The target is the ribonuclease P protein component from Thermotogota.

Target sequence: MKRFSLSKNERLRLTKDFERVFREGKMLQNEFFTVIFAKNNLGYSRLGIIVKKKFGKAHDRNKVKRWIREIFRHHKVNFKEGYDVLVIPRKTLSVEFHNVDFHRIKDSLIPLFEEMEKS

Starting nanobody, numbered sequentially along its chain: EVQLLESGGGEVQPGGSLRLSCAASGFPVSNHLMSWYRQAPGKQREWVSVILLDDVTEYAESVKGRFTISRDNAKNTLYLQMSSLRAEDTAVYYCARHAFVGGNRLSLSWGQGTLVTVKP

The two are predicted to dock like this:
């Protein structure tokens, strides 16, 4: 089994779990992303992604989701606690999306995950 | 000080539309996560929609595609445009403010609610 997979139970899907993160979570933000997160008691982390329709065409929205999932899959092995994590691309990213690559997105998102881990 | 006053509720037929308003005072709606919740008789309060600082929106699955959250920063007012209403949308609807201090949630403030009734 690949240690970097993202299984069905690692996806934040239930309305109740989304609401809990909005109600109880902490918020971190940089130029490209907002991250809202809350500790859970599951022993593993879950990822939700919110991309507004105005971000771009469906292809672009799916591409940024795939990149966020890839970054999360590979970084989650460093998490020492279980977190429910919402990742939300900002307008500044949507404006620059055609001028950035995966590496630039990773370099923007990883510091937010590292700050989350310190909480 | 902080007040949230919902309005716009009423009776409507299935398939109908309503727009709810939430007039805020004591804080600017532009600087906060704002949300709508609802509570049907005998049920727990449930989340309906949220609007984030960048006007990023999200919806509970049961209302996605039918409801639209928005805000008017000049009027300091949050809105919920509801369409294609169904009997199961009958509830008291509440406006909520999410407050954060240094990235930590401080409190959740509520309005008094406005009743929406969708007739069978």
């Amino acid at each position: 089994m690949k240690r970097f997979s993202l299984s069905k139970n690692e996806r934040l899907r239930l309305t109740k779990d989304f609401e809990r993160v909005f109600r109880e979570g902490k918020m971190l933000q940089n130029e490209f992303f907002t991250v809202i997160f809350a500790k859970n008691n599951l022993g593993y982390s879950r990822l939700g992604i919110i991309v507004k329709k105005k971000f771009g065409k469906a292809h672009d929205r799916n591409k940024v989701k795939r990149w966020i999932r890839e970054i999360f899959r590979h970084h989650k092995v460093n998490f020492k606690e279980g977190y429910d994590v919402l990742v939300i691309p900002r307008k500044t990213l949507s404006v620059e999306f055609h001028n950035v690559d995966f590496h630039r997105i990773k370099d923007s998102l990883i510091p937010l995950f590292e700050e989350m881990e310190k909480s | 000080e902080v007040q949230l006053l919902e309005s716009g509720g009423g009776e409507v037929q299935p398939g109908g539309s309503l727009r709810l308003s939430c007039a805020a005072s004591g804080f600017p709606v532009s600087n906060h996560l704002m949300s709508w919740y609802r509570q049907a008789p005998g049920k727990q309060r449930e989340w309906v929609s949220v609007i984030l600082l960048d006007d990023v929106t999200e919806y509970a699955e049961s209302v996605k595609g039918r409801f639209t959250i928005s805000r008017d920063n000049a009027k300091n007012t949050l809105y919920l445009q509801m369409s294609s209403l169904r009997a199961e949308d009958t509830a008291v609807y509440y406006c909520a403010r999410h407050a954060f201090v240094g990235g930590n949630r401080l409190s959740l403030s509520w309005g008094q609610g406005t009743l929406v009734t969708v007739k069978p």

All structures and binding outcomes described here are computed predictions, and none has been measured.

## Variant 1: D54Y

Our model suggests that D54Y, in the binder's CDR2, hinders recognition of the target. D54 forms a salt bridge with target R90 and a backbone hydrogen bond to target K52. The tyrosine variant cannot be placed reliably, perhaps because a neutral ring cannot replace that charge pairing. The starting design remains the reference.

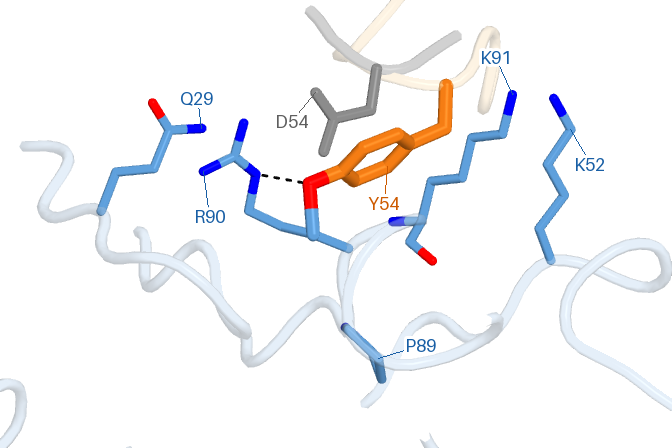
D54Y, with the old side chain gray, the new one orange and target Q29, K52, P89, R90 and K91 blue. In every panel, a dashed line is a polar contact in that particular model; a bond that most other predictions lack is treated as absent in the text.

## Variant 2: D54E

D54E is a large predicted improvement on the reference. Glutamate keeps both of aspartate's interactions, rests against target R90 and adds a hydrogen bond to the backbone of target K91, although binder L52 loses target I88. The same charge on a longer side chain plausibly reaches this basic patch more comfortably. This variant becomes the reference.

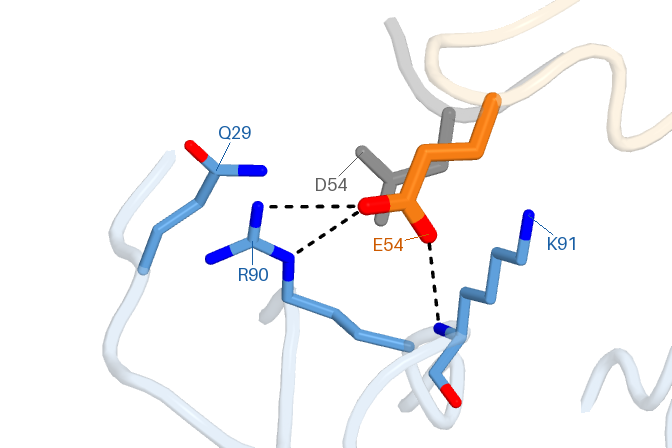
D54E beside target Q29, R90 and K91.

## Variant 3: L53G, N104M, L106Y

Versus the reference, the variant with L53G, N104M and L106Y is predicted to be a far weaker binder. In the reference, CDR2's L53 covers target M27, while CDR3's N104 and L106 pair their backbones with target M27 and G25. No dependable pose emerges. Removing the leucine at 53 may cost hydrophobic contact, but no mutation is tested alone.

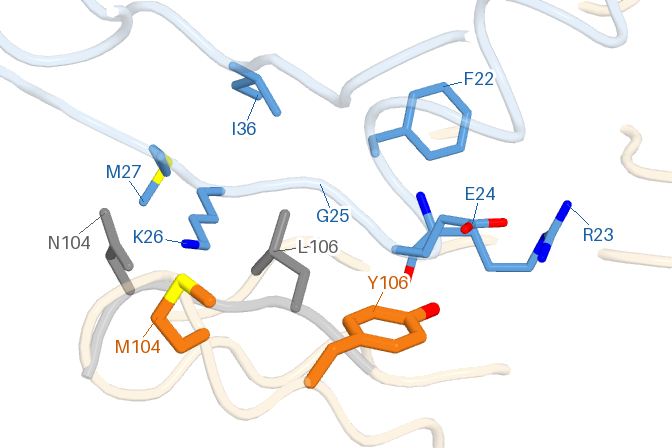
L106Y and N104M laid onto the reference pose, near target F22 through M27.

## Variant 4: V50L, N104S, R105K

The predicted affinity with V50L, N104S and R105K trails far behind the reference's. There, CDR2's V50 touches target F22, N104 lies against target K26, and R105 only skims the surface. Leucine might crowd F22, but the variant's placement is too uncertain to tell.

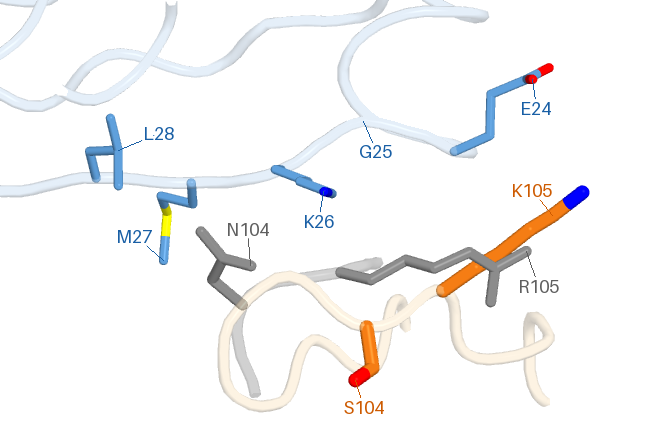
N104S and R105K laid onto the reference pose, near target E24 through L28.

## Variant 5: E58V, R105N

Our model suggests that E58V with R105N enhances recognition. CDR2's E58 only grazes target I50, whereas valine joins the nonpolar cluster around target F22. Asparagine replaces the loosely engaged arginine, hydrogen-bonding to the backbone of target R23 and contacting E24. Binder V56 loses target I50. Either mutation could explain the gain, and both enter the reference.

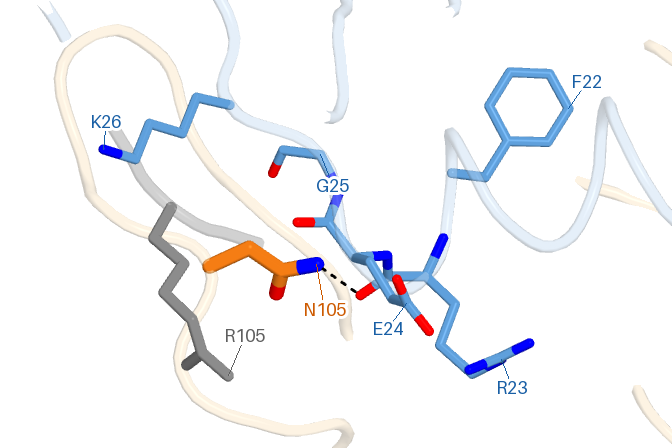
R105N beside target F22 through K26.

## Variant 6: V50W, L53Y, G102M

Together, V50W, L53Y and G102M are a large predicted regression from the reference. V50 and L53 ordinarily meet target F22 and M27, while CDR3's G102 has no lasting partner. The model settles on no clear arrangement, possibly because aromatic rings overfill spaces suited to smaller aliphatic groups.

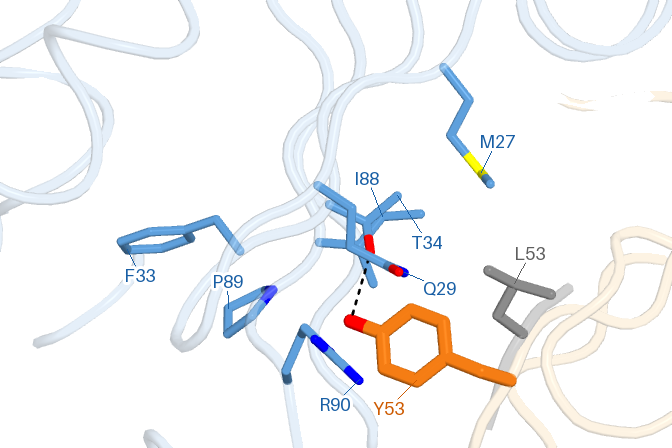
L53Y among target residues including M27, Q29 and I88.

## Variant 7: L53I, V56W, N105E

Against the reference, the L53I, V56W and N105E variant is expected to bind far more weakly. It alters L53 at target M27, CDR2's V56 at target K52 and I88, and N105 at target R23 and E24. Without a trustworthy pose, tryptophan's bulk and repulsion between the new glutamate and E24 are only candidate explanations.

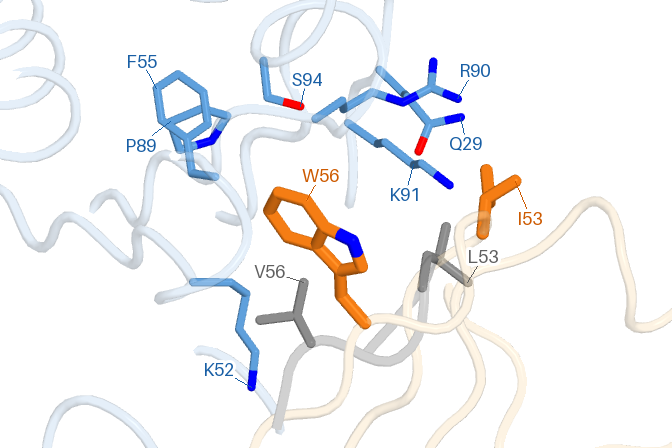
V56W and L53I among target residues including Q29, K52 and R90.

## Variant 8: A99N, F100V, N105L

The modelled affinity with A99N, F100V and N105L, all in CDR3, exceeds the reference's. Position 99 has no stable contact before or after, and position 100 gives up a faint one with target M27. L105 trades asparagine's contacts for packing against target F22, G25 and K26, plus a backbone hydrogen bond with G25.

In the binder's framework, W47 gains target F18, and A60 and E61 reach target T15. Meanwhile, E54 loses its packing against target R90, and L108 leaves target R23. Leucine's nonpolar fit is a plausible cause of the gain, though it is not isolated. All three mutations enter the reference.

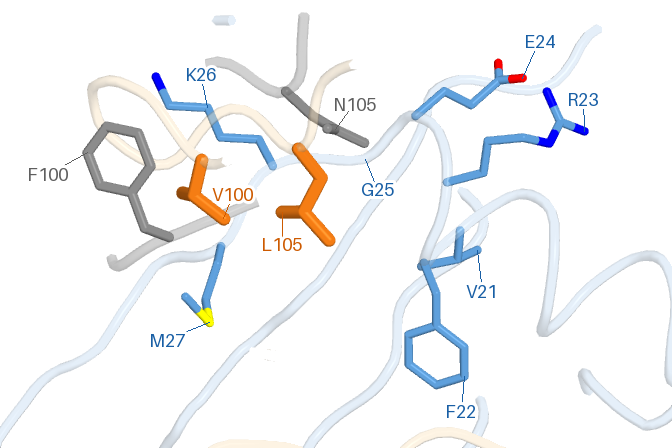
N105L and F100V beside target V21 through M27.

## Variant 9: T57W, H98F, G103Y

Our model suggests that T57W, H98F and G103Y together greatly hinder recognition. In the reference, CDR2's T57 brushes target I50, and G103 pairs with the backbone of target M27. CDR3's H98 both touches target F22 and hydrogen-bonds to its backbone. Phenylalanine's side chain cannot make that bond, which may matter, but the variant yields no reliable structure to check.

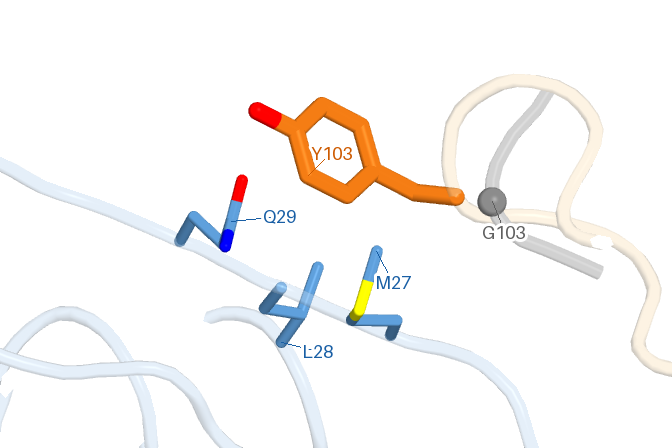
G103Y beside target M27, L28 and Q29.

## Variant 10: L33W, V50L

L33W with V50L is predicted to be a large step back from the reference. In CDR1, tryptophan keeps leucine's contact with target M27 and adds F22 and I36. L50 still meets F22, but binder L53 loses M27. The larger side chains may disturb their neighbours: extra contacts need not mean a better fit.

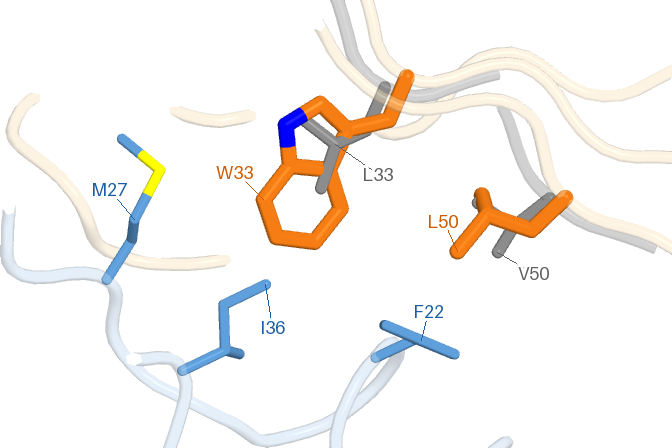
L33W and V50L beside target F22, M27 and I36.

## Variant 11: V50K, N104I

Versus the reference, the V50K and N104I variant is computed to be much the weaker binder. N104 now sits only loosely by target G25 and K26, while V50 lies against target F22. Burying a charge beside that ring is the likelier problem, although the model cannot position this variant with confidence.

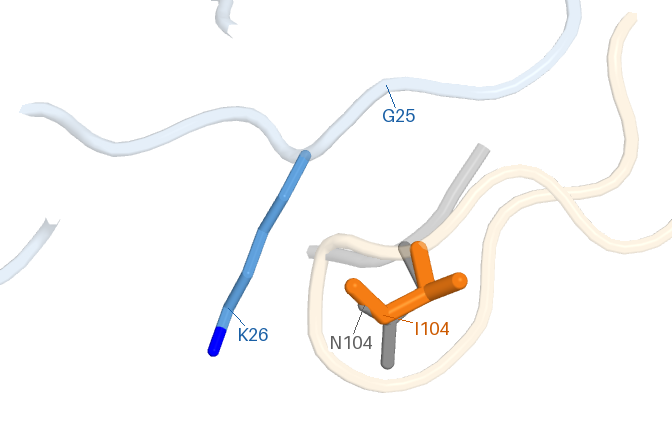
N104I laid onto the reference pose, near target G25 and K26.

## Variant 12: D55E, V56F, G103Y

The expected affinity with D55E, V56F and G103Y falls far below the reference's. Position 55 stays at the fringe of target K52, and F56 keeps target K52 and I88 but loses I50. Y103 preserves the backbone bond to target M27 and adds L28. Binder N104 gains target K26, while L53 and A60 lose target M27 and T15. The new rings may prevent close seating elsewhere.

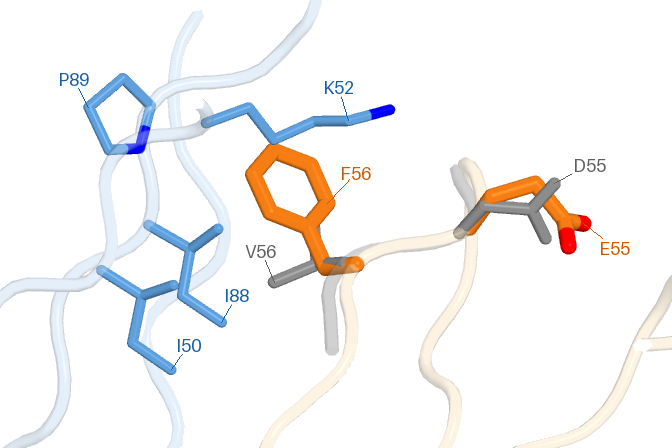
V56F and D55E beside target I50, K52, I88 and P89.

## Variant 13: L33I

Our model suggests that L33I hinders recognition. Leucine sits against target M27, which isoleucine scarcely reaches. The two are the same size, but isoleucine branches nearer the backbone, so this single mutation points to shape as well as hydrophobicity mattering here.

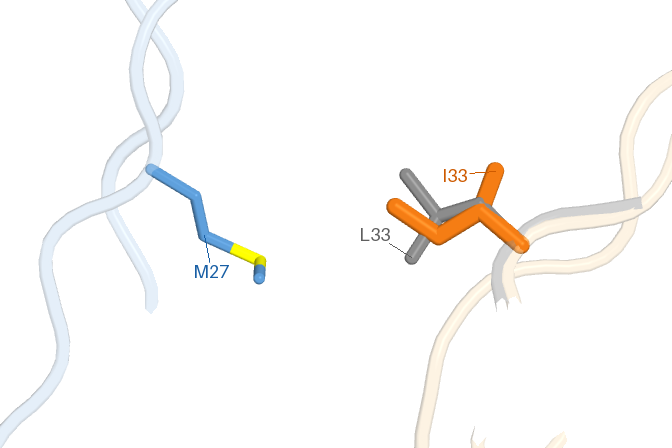
L33I beside target M27.

## Variant 14: T57V, L106I

T57V with L106I brings essentially no predicted change from the reference. Position 57 loses a marginal contact with target I50, position 106 still just grazes target R23, and binder N104 gains target K26. These peripheral sites seem to tolerate conservative mutations. Neither is carried forward.

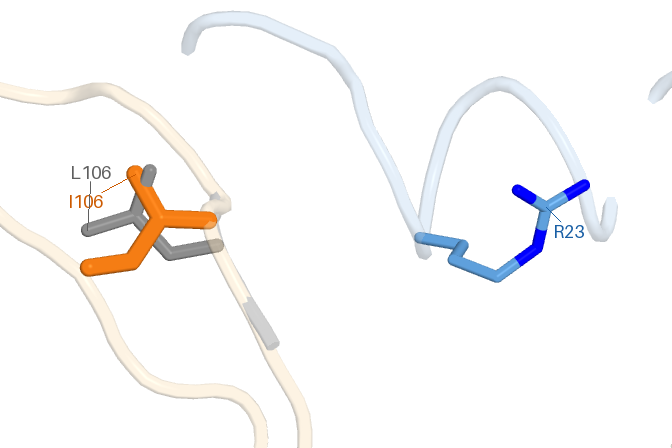
L106I beside target R23.

## Variant 15: N104G, L105K, L108I

Compared with the reference, the N104G, L105K and L108I variant is predicted to bind more weakly. Lysine loses leucine's hold on target F22 and G25, and binder L106 takes over those contacts. G104 pairs with the backbone of target M27, I108 meets target R23, and E54 again rests against target R90. However, binder W47 loses target F18 and F22, and A60 loses target T15, so the compensation appears incomplete.

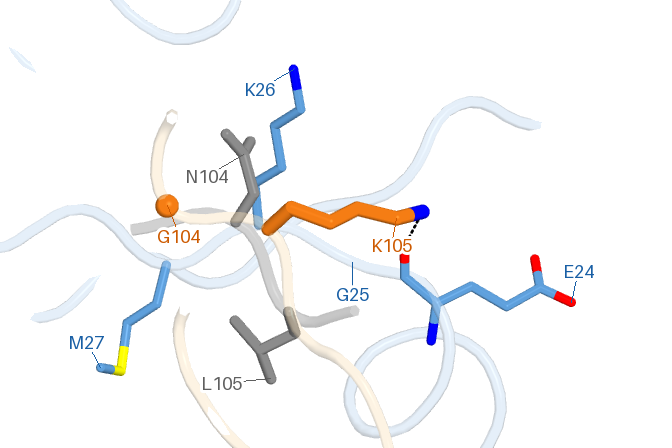
L105K and N104G near target E24 through M27, with the old binder laid onto the new pose.

## Variant 16: E54D, V56N, L105K

The computed affinity with E54D, V56N and L105K lags far behind the reference's. The pose shifts, and D54 makes the same bonds as E54, so those bonds alone do not explain glutamate's earlier advantage. N56 gains a hydrogen bond to the backbone of target K52 but loses I88. K105 leaves target F22, and G103 loses its bond to target M27. Replacing nonpolar side chains with polar ones may loosen both loops.

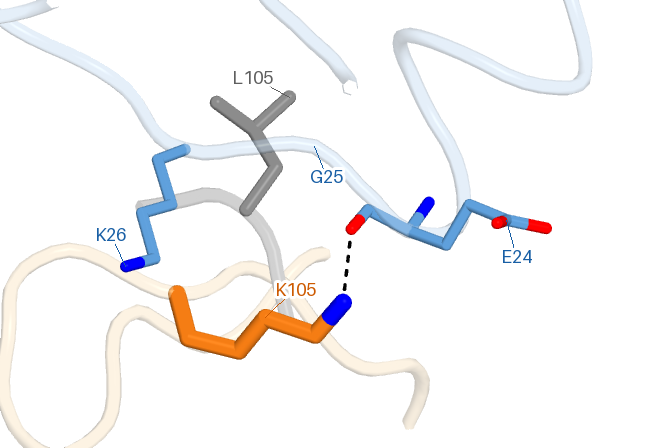
L105K near target E24, G25 and K26, with the old binder laid onto the new pose.

## Variant 17: V50A, L53Q, L105H

Our model suggests that V50A, L53Q and L105H together severely hinder recognition. A50 still touches target F22, but Q53 exchanges target M27 for a hydrogen bond to Q29. H105 loses leucine's close contacts, and G103 its bond to target M27. Binder L33 and L106 pick up target F22 and G25, apparently too little to compensate.

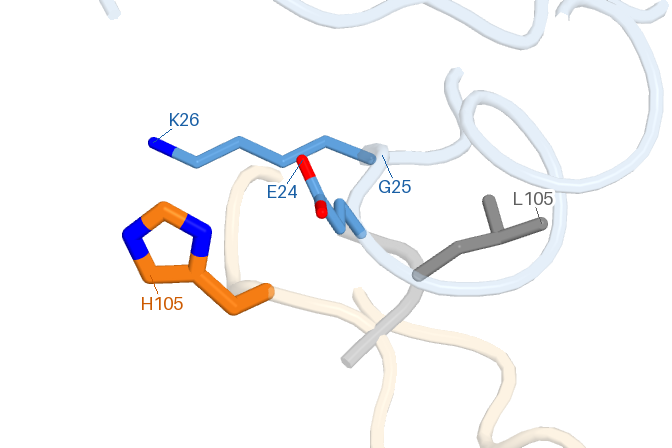
L105H near target E24, G25 and K26, with the old binder laid onto the new pose.

## Variant 18: V50A

V50A alone is a predicted regression from the reference. Alanine keeps contact with target F22, and binder L108 gains target R23, so the contacts do not explain the loss. Alanine may simply fill the space less well. The drop is smaller than in variant 17, suggesting that L53Q, L105H or both add a cost there.

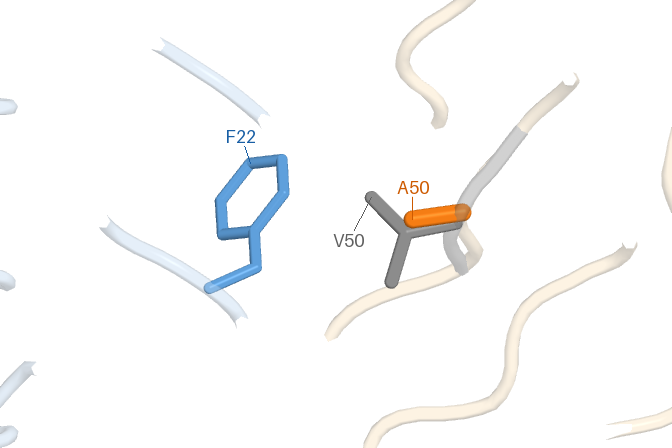
V50A beside target F22.

## What this target wants

The best design is variant 8, which carries D54E, E58V, A99N, F100V and R105L relative to the start. It is predicted to bind far better than the starting nanobody, with a confidently modelled interface.

Final sequence: EVQLLESGGGEVQPGGSLRLSCAASGFPVSNHLMSWYRQAPGKQREWVSVILLEDVTVYAESVKGRFTISRDNAKNTLYLQMSSLRAEDTAVYYCARHNVVGGNLLSLSWGQGTLVTVKP

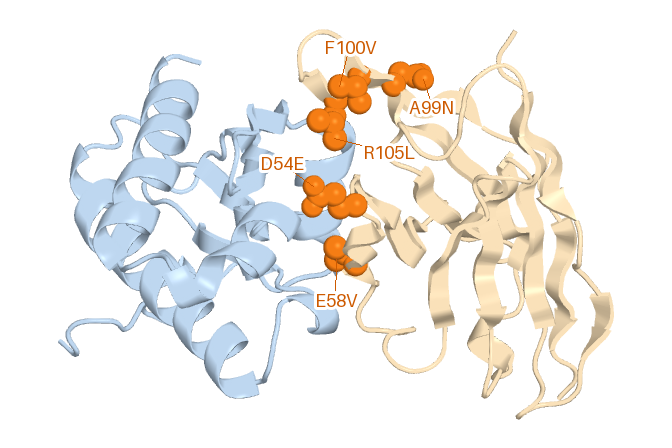
The final complex, with the target pale blue, the binder pale orange and side chains that differ from the start as orange spheres.

The predictions favor a closely fitted, mostly nonpolar surround for target F22, built from binder W47, V50, L52, V58, H98 and L105. Valine appears the right size at 50, and leucines at 33 and 53 suit target M27. A compact V56 covers target I50, K52 and I88.

Among polar contacts, they favor glutamate at 54, facing target R90. The best model also has hydrogen bonds from binder Y37 to target E19, E61 to target T15 and H98 to the backbone of target F22, with G103 and L105 pairing backbone to backbone with target M27 and G25.

They argue against isoleucine at 33, alanine at 50 and tyrosine at 54, each tested alone. Less directly, since the evidence comes from combined mutations, they discourage aromatic bulk at 33, 50, 53, 56 and 103, and polar or charged replacements for V50, L53, V56 and L105.